Client: The site mixes greasy leucines with arginines and acidic loops. How does a binder cover one without clashing with the others? The target is a putative phage protein, possibly involved in DNA packaging.

Target sequence: MLESVKLALRVTISDFDEEIQGLIDAAKRDLSISGVDVIDETDPLIRRAIITYCKAHFGYDNPDAERLQASYESLKEHLSLSFEYRAVDDNATS

Starting 71-residue minibinder: SEAQLEADGKLAGLWIQLVDAMKAGASREKVMSILEKLRKVAEASGNEDYLKWYRRIYRNTLAGLKARDAQ

A model of the two together, with the target as the first chain:
Amino acid sequence: MLESVKLALRVTISDFDEEIQGLIDAAKRDLSISGVDVIDETDPLIRRAIITYCKAHFGYDNPDAERLQASYESLKEHLSLSFEYRAVDDNATS
Amino acid sequence: SEAQLEADGKLAGLWIQLVDAMKAGASREKVMSILEKLRKVAEASGNEDYLKWYRRIYRNTLAGLKARDAQ
């Protein structure tokens, strides 16, 4: 996951690895709190959510931060309402 | 990889369209057209995990359409 986020941020040096990993962990926690129960880094939607979160929060003068956060919130909301990504409650799941 | 990042974005956008279409009661034809776009992106990614993901989405979507028909 770290390397995918670094590519999306266009970061090549290791100086930010700890900060970026902290953002990855925060994104996973935020997804879990919101009811996204399937946190699988091989899943393209989970990867997109984590990457979008990290892009929104990396640095402190990001002119796109509001747009990226809105995109993350929209994806998170859809994931939290999908039975494929939440704890089983009524329907058959895969 | 950059191909994987591009696929992530496309798959997320198409998946949201699929979910919204299912909620809106869209025709089977509309739903299947979105699934076809998802399949093309997953295949173009070259990522085996993305194809596995797509097959799960496909199966679950068809189950949802079947449940709608059985109302």

Consultant: This design lays its first and third helices across the site, offering both nonpolar and charged side chains. The structures and binding effects, however plausible, are computed rather than measured.

Client: Briefly, what does the binder's Glu2→Met do to predicted binding?

Consultant: It improves it. Both side chains rest against the target's Leu7, and uncharged methionine probably suits that greasy neighbour better. The binder's Gln4 loses contact with target Arg47, but Met2 is carried forward.

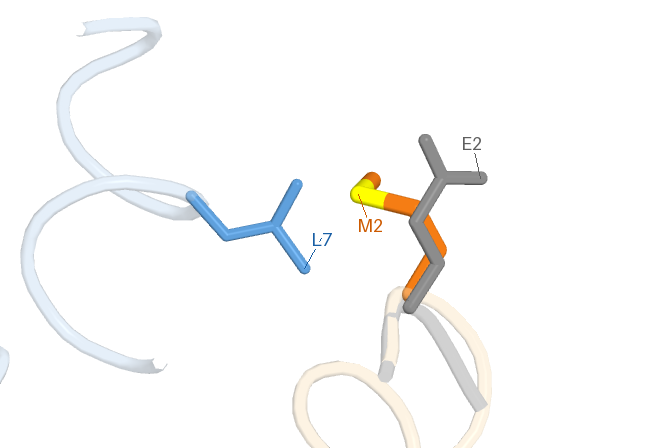
Glu2→Met beside Leu7, with the old side chain gray, the new one orange and target residues blue. Each close-up shows one of several predicted models, with close polar atoms joined by dashes; some don't hold up in repeat predictions, and the text doesn't count them.

Client: Following Ser1→Leu and Asp20→Phe, how does the binder compare with the best design so far?

Consultant: It is predicted to bind far worse. Leucine, at the binder's tip, adds contact with the target's Ser4 and Leu7, while phenylalanine gives up a first-helix hydrogen bond to target His78. Either substitution could be responsible.

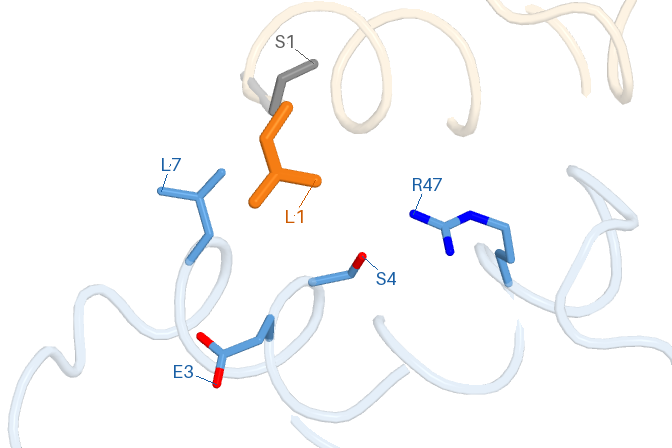
Ser1→Leu near target Glu3, Ser4, Leu7 and Arg47.

Client: What is the expected affinity change for Gln4→Val with Asn60→Arg?

Consultant: None to speak of. Valine only grazes the target's Arg47, as glutamine does. On the third helix, arginine still touches target Glu84 but loses asparagine's hydrogen bond to it and the contact with Phe83. Neither substitution is kept.

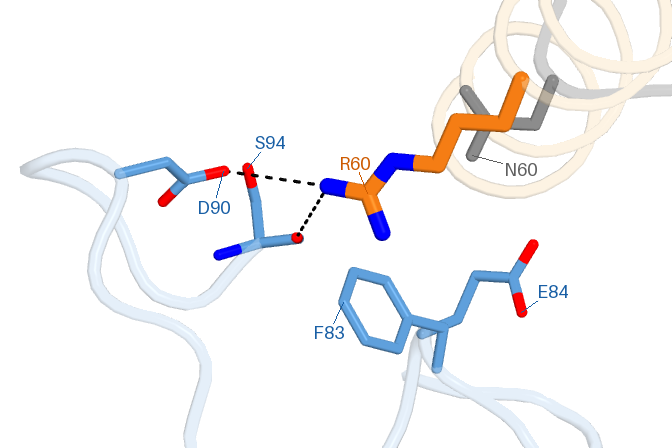
Asn60→Arg with target Phe83, Glu84, Asp90 and Ser94.

Client: Arg56→Asp and binding?

Consultant: Predicted binding is severely impaired. The third-helix arginine forms a salt bridge with the target's Asp43, whereas the mutant cannot be placed reliably. A negative charge facing this acidic loop is probably repelled.

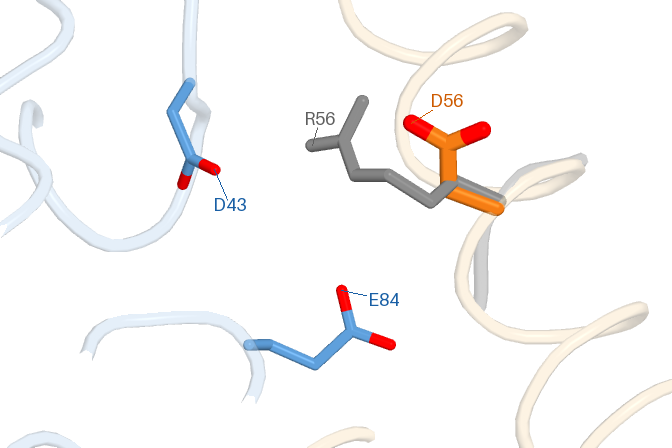
Arg56→Asp laid onto the earlier design's pose, near target Asp43 and Glu84.

Client: How does the mutant with Asp8→Tyr and Asp49→Leu compare?

Consultant: It binds much worse in the model. Tyrosine trades a first-helix salt bridge to the target's Arg47 for contact with Ile51, and the binder's Tyr50 stops leaning on Arg47. Leu49 touches target Thr42 just as aspartate does. Crowding at position 8 is plausible, but not isolated.

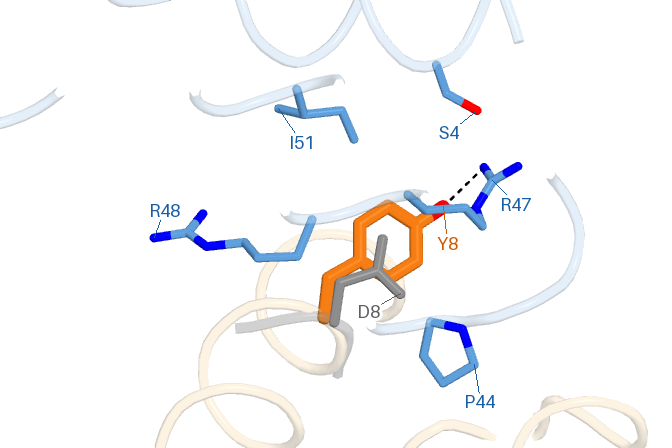
Asp8→Tyr among target Ser4, Pro44, Arg47, Arg48 and Ile51.

Client: What affinity change is expected from Tyr50→Phe?

Consultant: Essentially none. This third-helix ring stays against the target's Pro44 and Arg47 but loses its hydrogen bond to Arg47. The binder's Leu5 backbone and Asp8 gain polar links to target Arg48, which may compensate. Tyr50 stays.

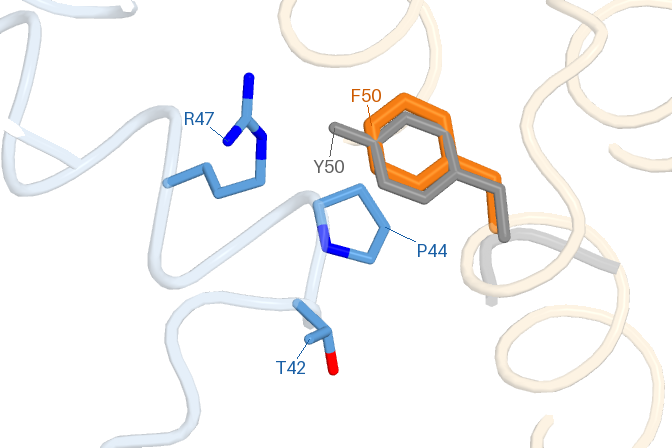
Tyr50→Phe beside target Thr42, Pro44 and Arg47.

Client: What does Asp8→Glu do to binding?

Consultant: No real effect is predicted. The longer acid preserves the salt bridge to the target's Arg47, and now lies along that residue and Pro44 instead of Arg48. Aspartate remains.

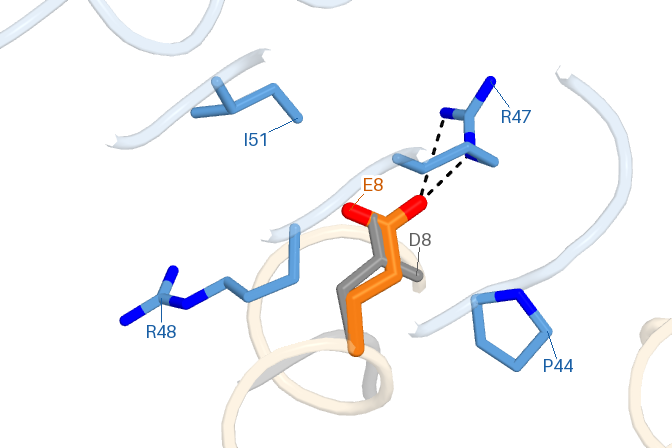
Asp8→Glu with target Pro44, Arg47, Arg48 and Ile51.

Client: Following Ile57→Gln, where does the binder stand?

Consultant: It is predicted to bind better than the best design so far. Isoleucine, on the third helix, hardly reaches the target's Glu84, whereas glutamine hydrogen-bonds to it. An amide seems better matched to that carboxylate than a hydrocarbon. The binder's Gln4 also regains contact with target Arg47, and Gln57 joins Met2.

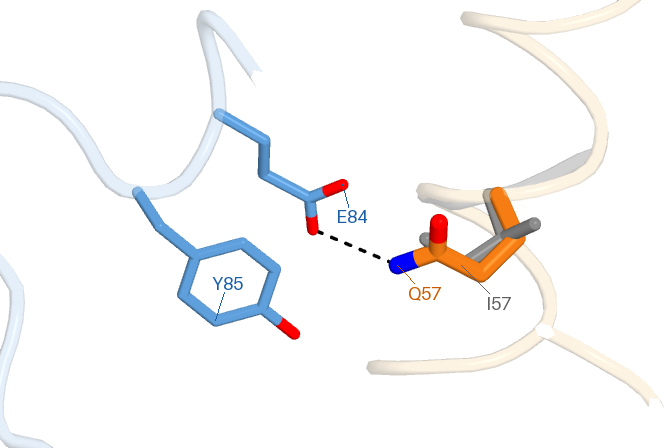
Ile57→Gln beside target Glu84 and Tyr85.

Client: What is the expected affinity change for Ala3→Arg?

Consultant: Nothing appreciable. Neither residue makes lasting contact with the target from this early first-helix position, so alanine stays.

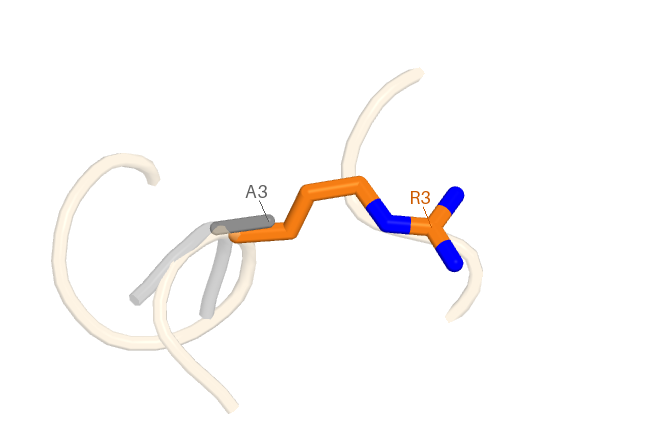
Ala3→Arg, with no target residue close enough to draw.

Client: And Asp8→Glu, now with Gln57 present?

Consultant: Again it leaves predicted binding about the same. Glutamate keeps the salt bridge to target Arg47 and adds contact with Pro44, while the binder's Gln4 slips off Arg47. It is not adopted.

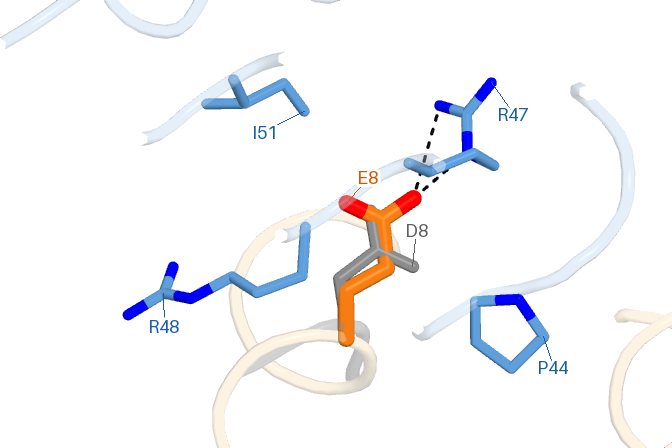
Asp8→Glu in the Gln57 design, near target Pro44, Arg47, Arg48 and Ile51.

Client: How does the binder compare after Asp8→Asn and Gln57→Lys?

Consultant: It binds comparably in the model. Asparagine exchanges the salt bridge to target Arg47 for a hydrogen bond to Arg48, which the binder's Leu5 backbone also engages. Lysine pairs with target Glu84, but the binder's Arg56 loses its bridges to Asp43 and Glu84. Gains and losses may cancel, and neither substitution is kept.

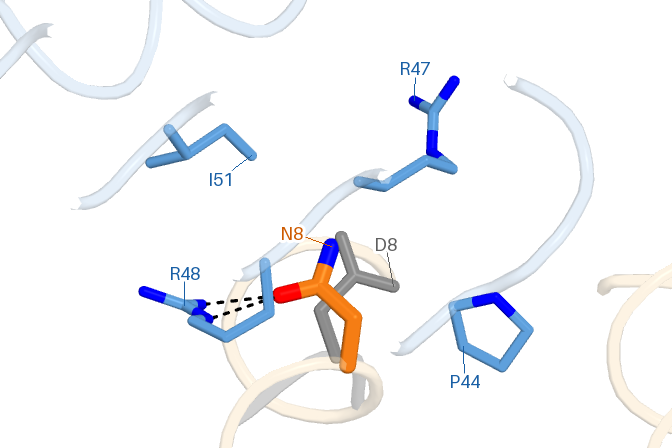
Asp8→Asn with target Pro44, Arg47, Arg48 and Ile51.

Client: What should I expect for affinity with Ile16→Lys and Trp53→Tyr?

Consultant: A large predicted decrease, with no trustworthy placement of the mutant. The first-helix isoleucine lies against the target's Leu75 and His78. The third-helix tryptophan covers target Pro44 and Leu45 and hydrogen-bonds to Asp43 and Tyr85. A smaller ring may not do both jobs, though lysine could also contribute.

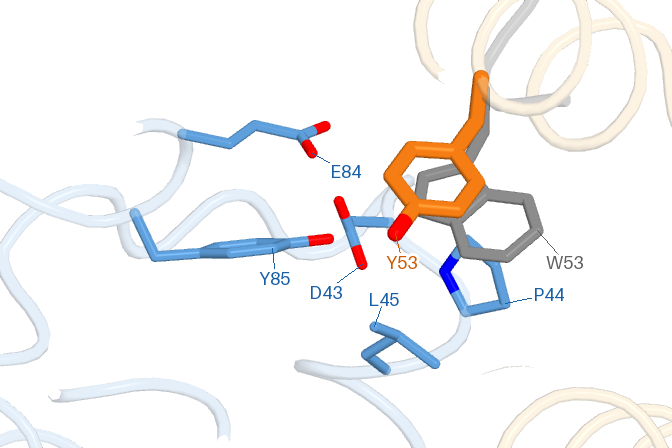
Trp53→Tyr laid onto the earlier design's pose, near target Asp43, Pro44, Leu45, Glu84 and Tyr85.

Client: Briefly, Gln4→Glu with Asp8→Ser?

Consultant: The pair improves predicted binding. Glu4 lets go of target Arg47. Serine gives up the salt bridge to that arginine, but touches Pro44 and hydrogen-bonds to Arg48, as the binder's Leu5 backbone now does too. A small side chain may let the helix settle closer. Still, the Asn8 mutant makes similar bonds without a gain, and neither substitution is isolated. Both are carried forward.

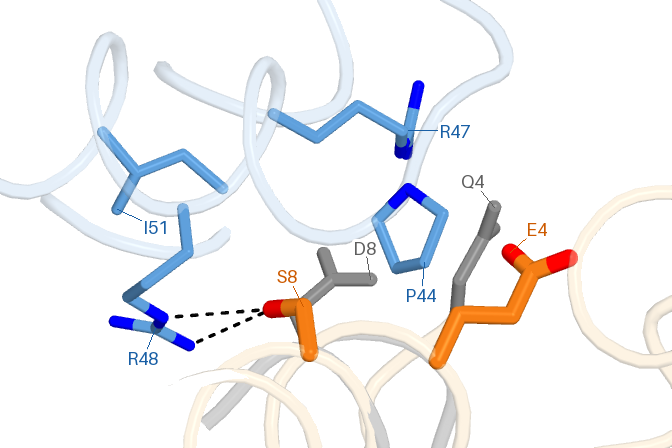
Asp8→Ser and Gln4→Glu, with target Pro44, Arg47, Arg48 and Ile51.

Client: Following Ser8→Tyr and Trp15→Phe, how does binding compare?

Consultant: It is predicted to be far worse. Tyrosine touches more of the target, but the hydrogen bonds from binder positions 5 and 8 to Arg48 disappear. In mid-helix, tryptophan spans target Leu45, His78, Leu79 and Ser82, while phenylalanine retains only Leu45. Both substitutions could hurt.

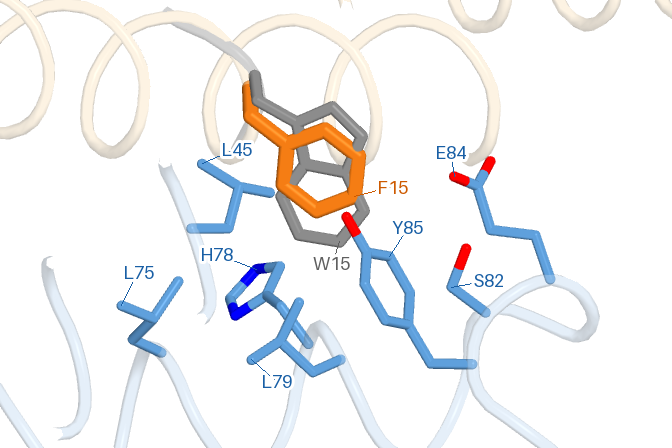
Trp15→Phe among target Leu45, Leu75, His78, Leu79, Ser82, Glu84 and Tyr85.

Client: What is the expected affinity change for Ile16→Lys with Asp20→Ser?

Consultant: Hardly any. Lysine leaves the target's Leu75, stays against His78 and hydrogen-bonds to Ser74. Serine drops aspartate's bond to His78. Neither is kept, but lysine being tolerated here points suspicion at Trp53→Tyr in the earlier pair.

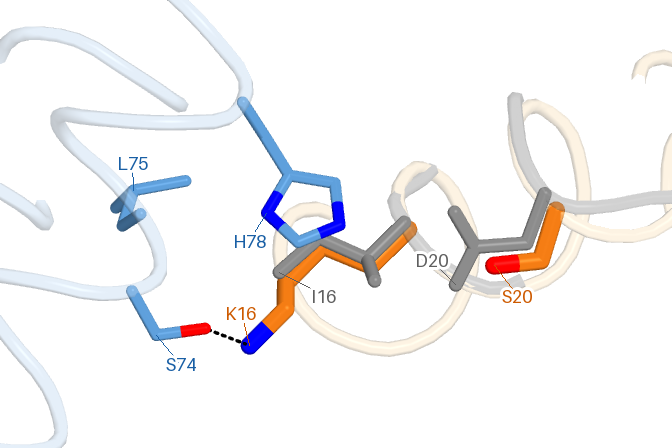
Ile16→Lys and Asp20→Ser beside target Ser74, Leu75 and His78.

Client: Ser1→Phe and binding?

Consultant: It sharply impairs predicted binding. Both residues merely brush the target's Leu7, and the binder's distant Asn60 loses contact with target Phe83. The contacts don't explain so large a drop, although the Leu1 mutant also puts greasy bulk here and fares poorly.

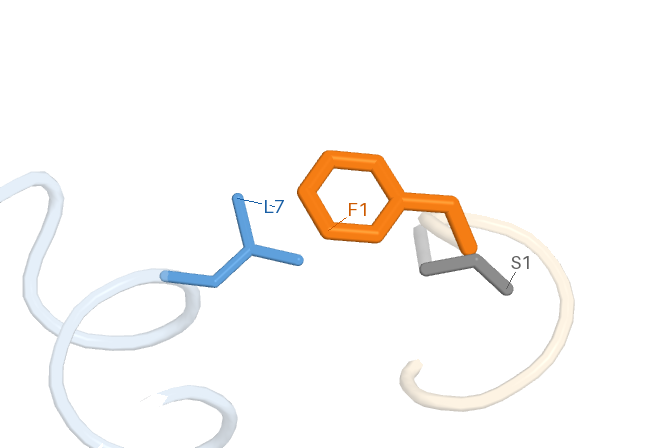
Ser1→Phe near target Leu7.

Client: How does the Trp15→Val mutant compare with the best design so far?

Consultant: It binds far worse in the model. Valine reaches the target's Leu45 and His78, but not Leu79 or Ser82. Binder residues Ile16, Asp20 and Asn60 also lose contacts, suggesting that the broad indole both fills this patch and seats the surrounding interface.

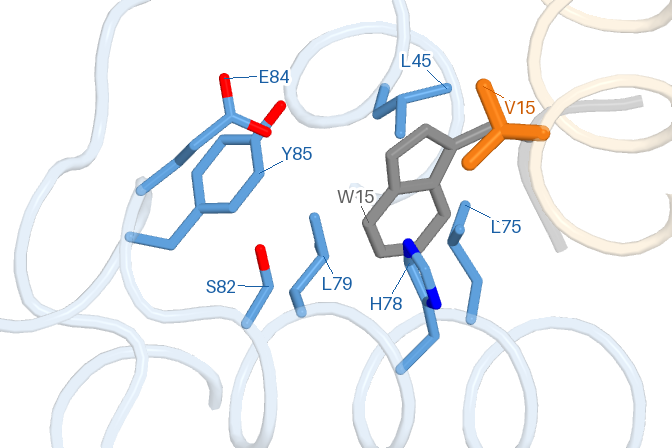
Trp15→Val among target Leu45, Leu75, His78, Leu79, Ser82, Glu84 and Tyr85.

Client: What affinity change is expected for Ser1→Gly with Gly9→Glu?

Consultant: None of note. Glycine, like serine, only skims target Leu7. Glu9, on the first helix, makes fuller contact with target Arg48 but forms no salt bridge. Neither is retained.

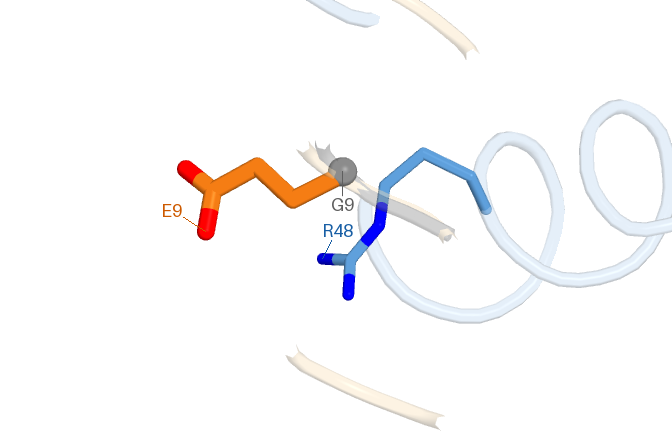
Gly9→Glu beside target Arg48.

Client: And what does Ile16→Ser do?

Consultant: It has little predicted effect. Serine loses the target's Leu75 but still touches His78, so a greasy side chain appears optional here. Isoleucine stays.

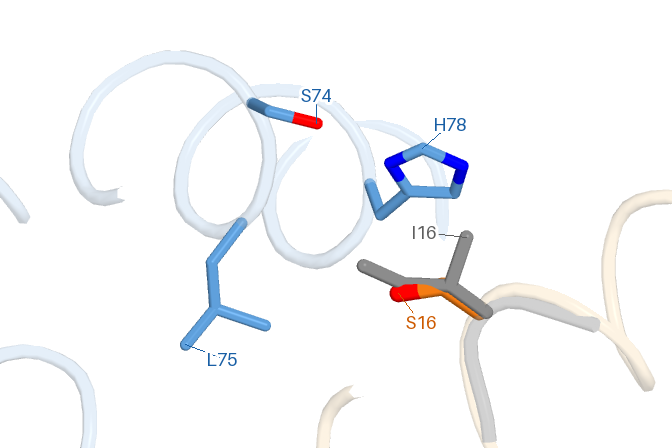
Ile16→Ser near target Ser74, Leu75 and His78.

Client: Which design is best overall?

Consultant: The one combining Glu2→Met, Gln4→Glu, Asp8→Ser and Ile57→Gln. It is predicted to bind far better than the starting design, with a confidently modelled interface.

Final sequence: SMAELEASGKLAGLWIQLVDAMKAGASREKVMSILEKLRKVAEASGNEDYLKWYRRQYRNTLAGLKARDAQ

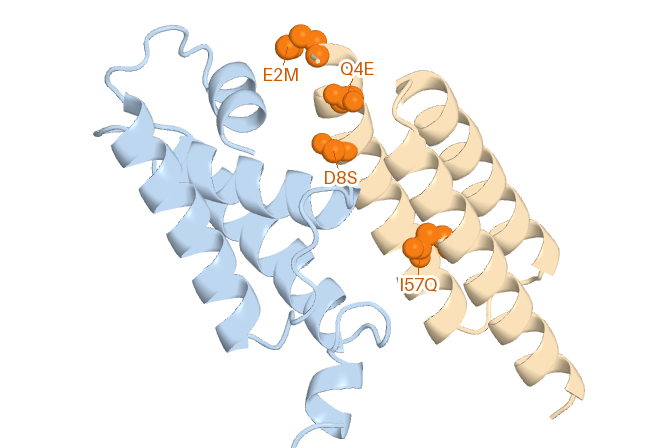
The final complex, with the target pale blue, the binder pale orange and side chains that differ from the start as orange spheres.

Client: So what does this target want from a binder?

Consultant: The predictions favor a large aromatic centre: Trp15 over the target's Leu45, His78 and Leu79, and probably Trp53 over Pro44 and Leu45. Around it, they favor nonpolar methionine at binder position 2 against target Leu7, and a ring at 50 against Pro44 and Arg47. Position 8 suits a polar or acidic residue facing the target's arginines, with serine, alongside Glu4, doing best. The acidic loops suit Arg56 and a hydrogen-bond donor such as Gln57, while binder positions 3 and 16 are forgiving.

The predictions argue against shrinking Trp15, putting an acid at 56 or placing greasy bulk at 1. Tyrosine at 8 or 53 is also suspect, though seen only alongside other substitutions.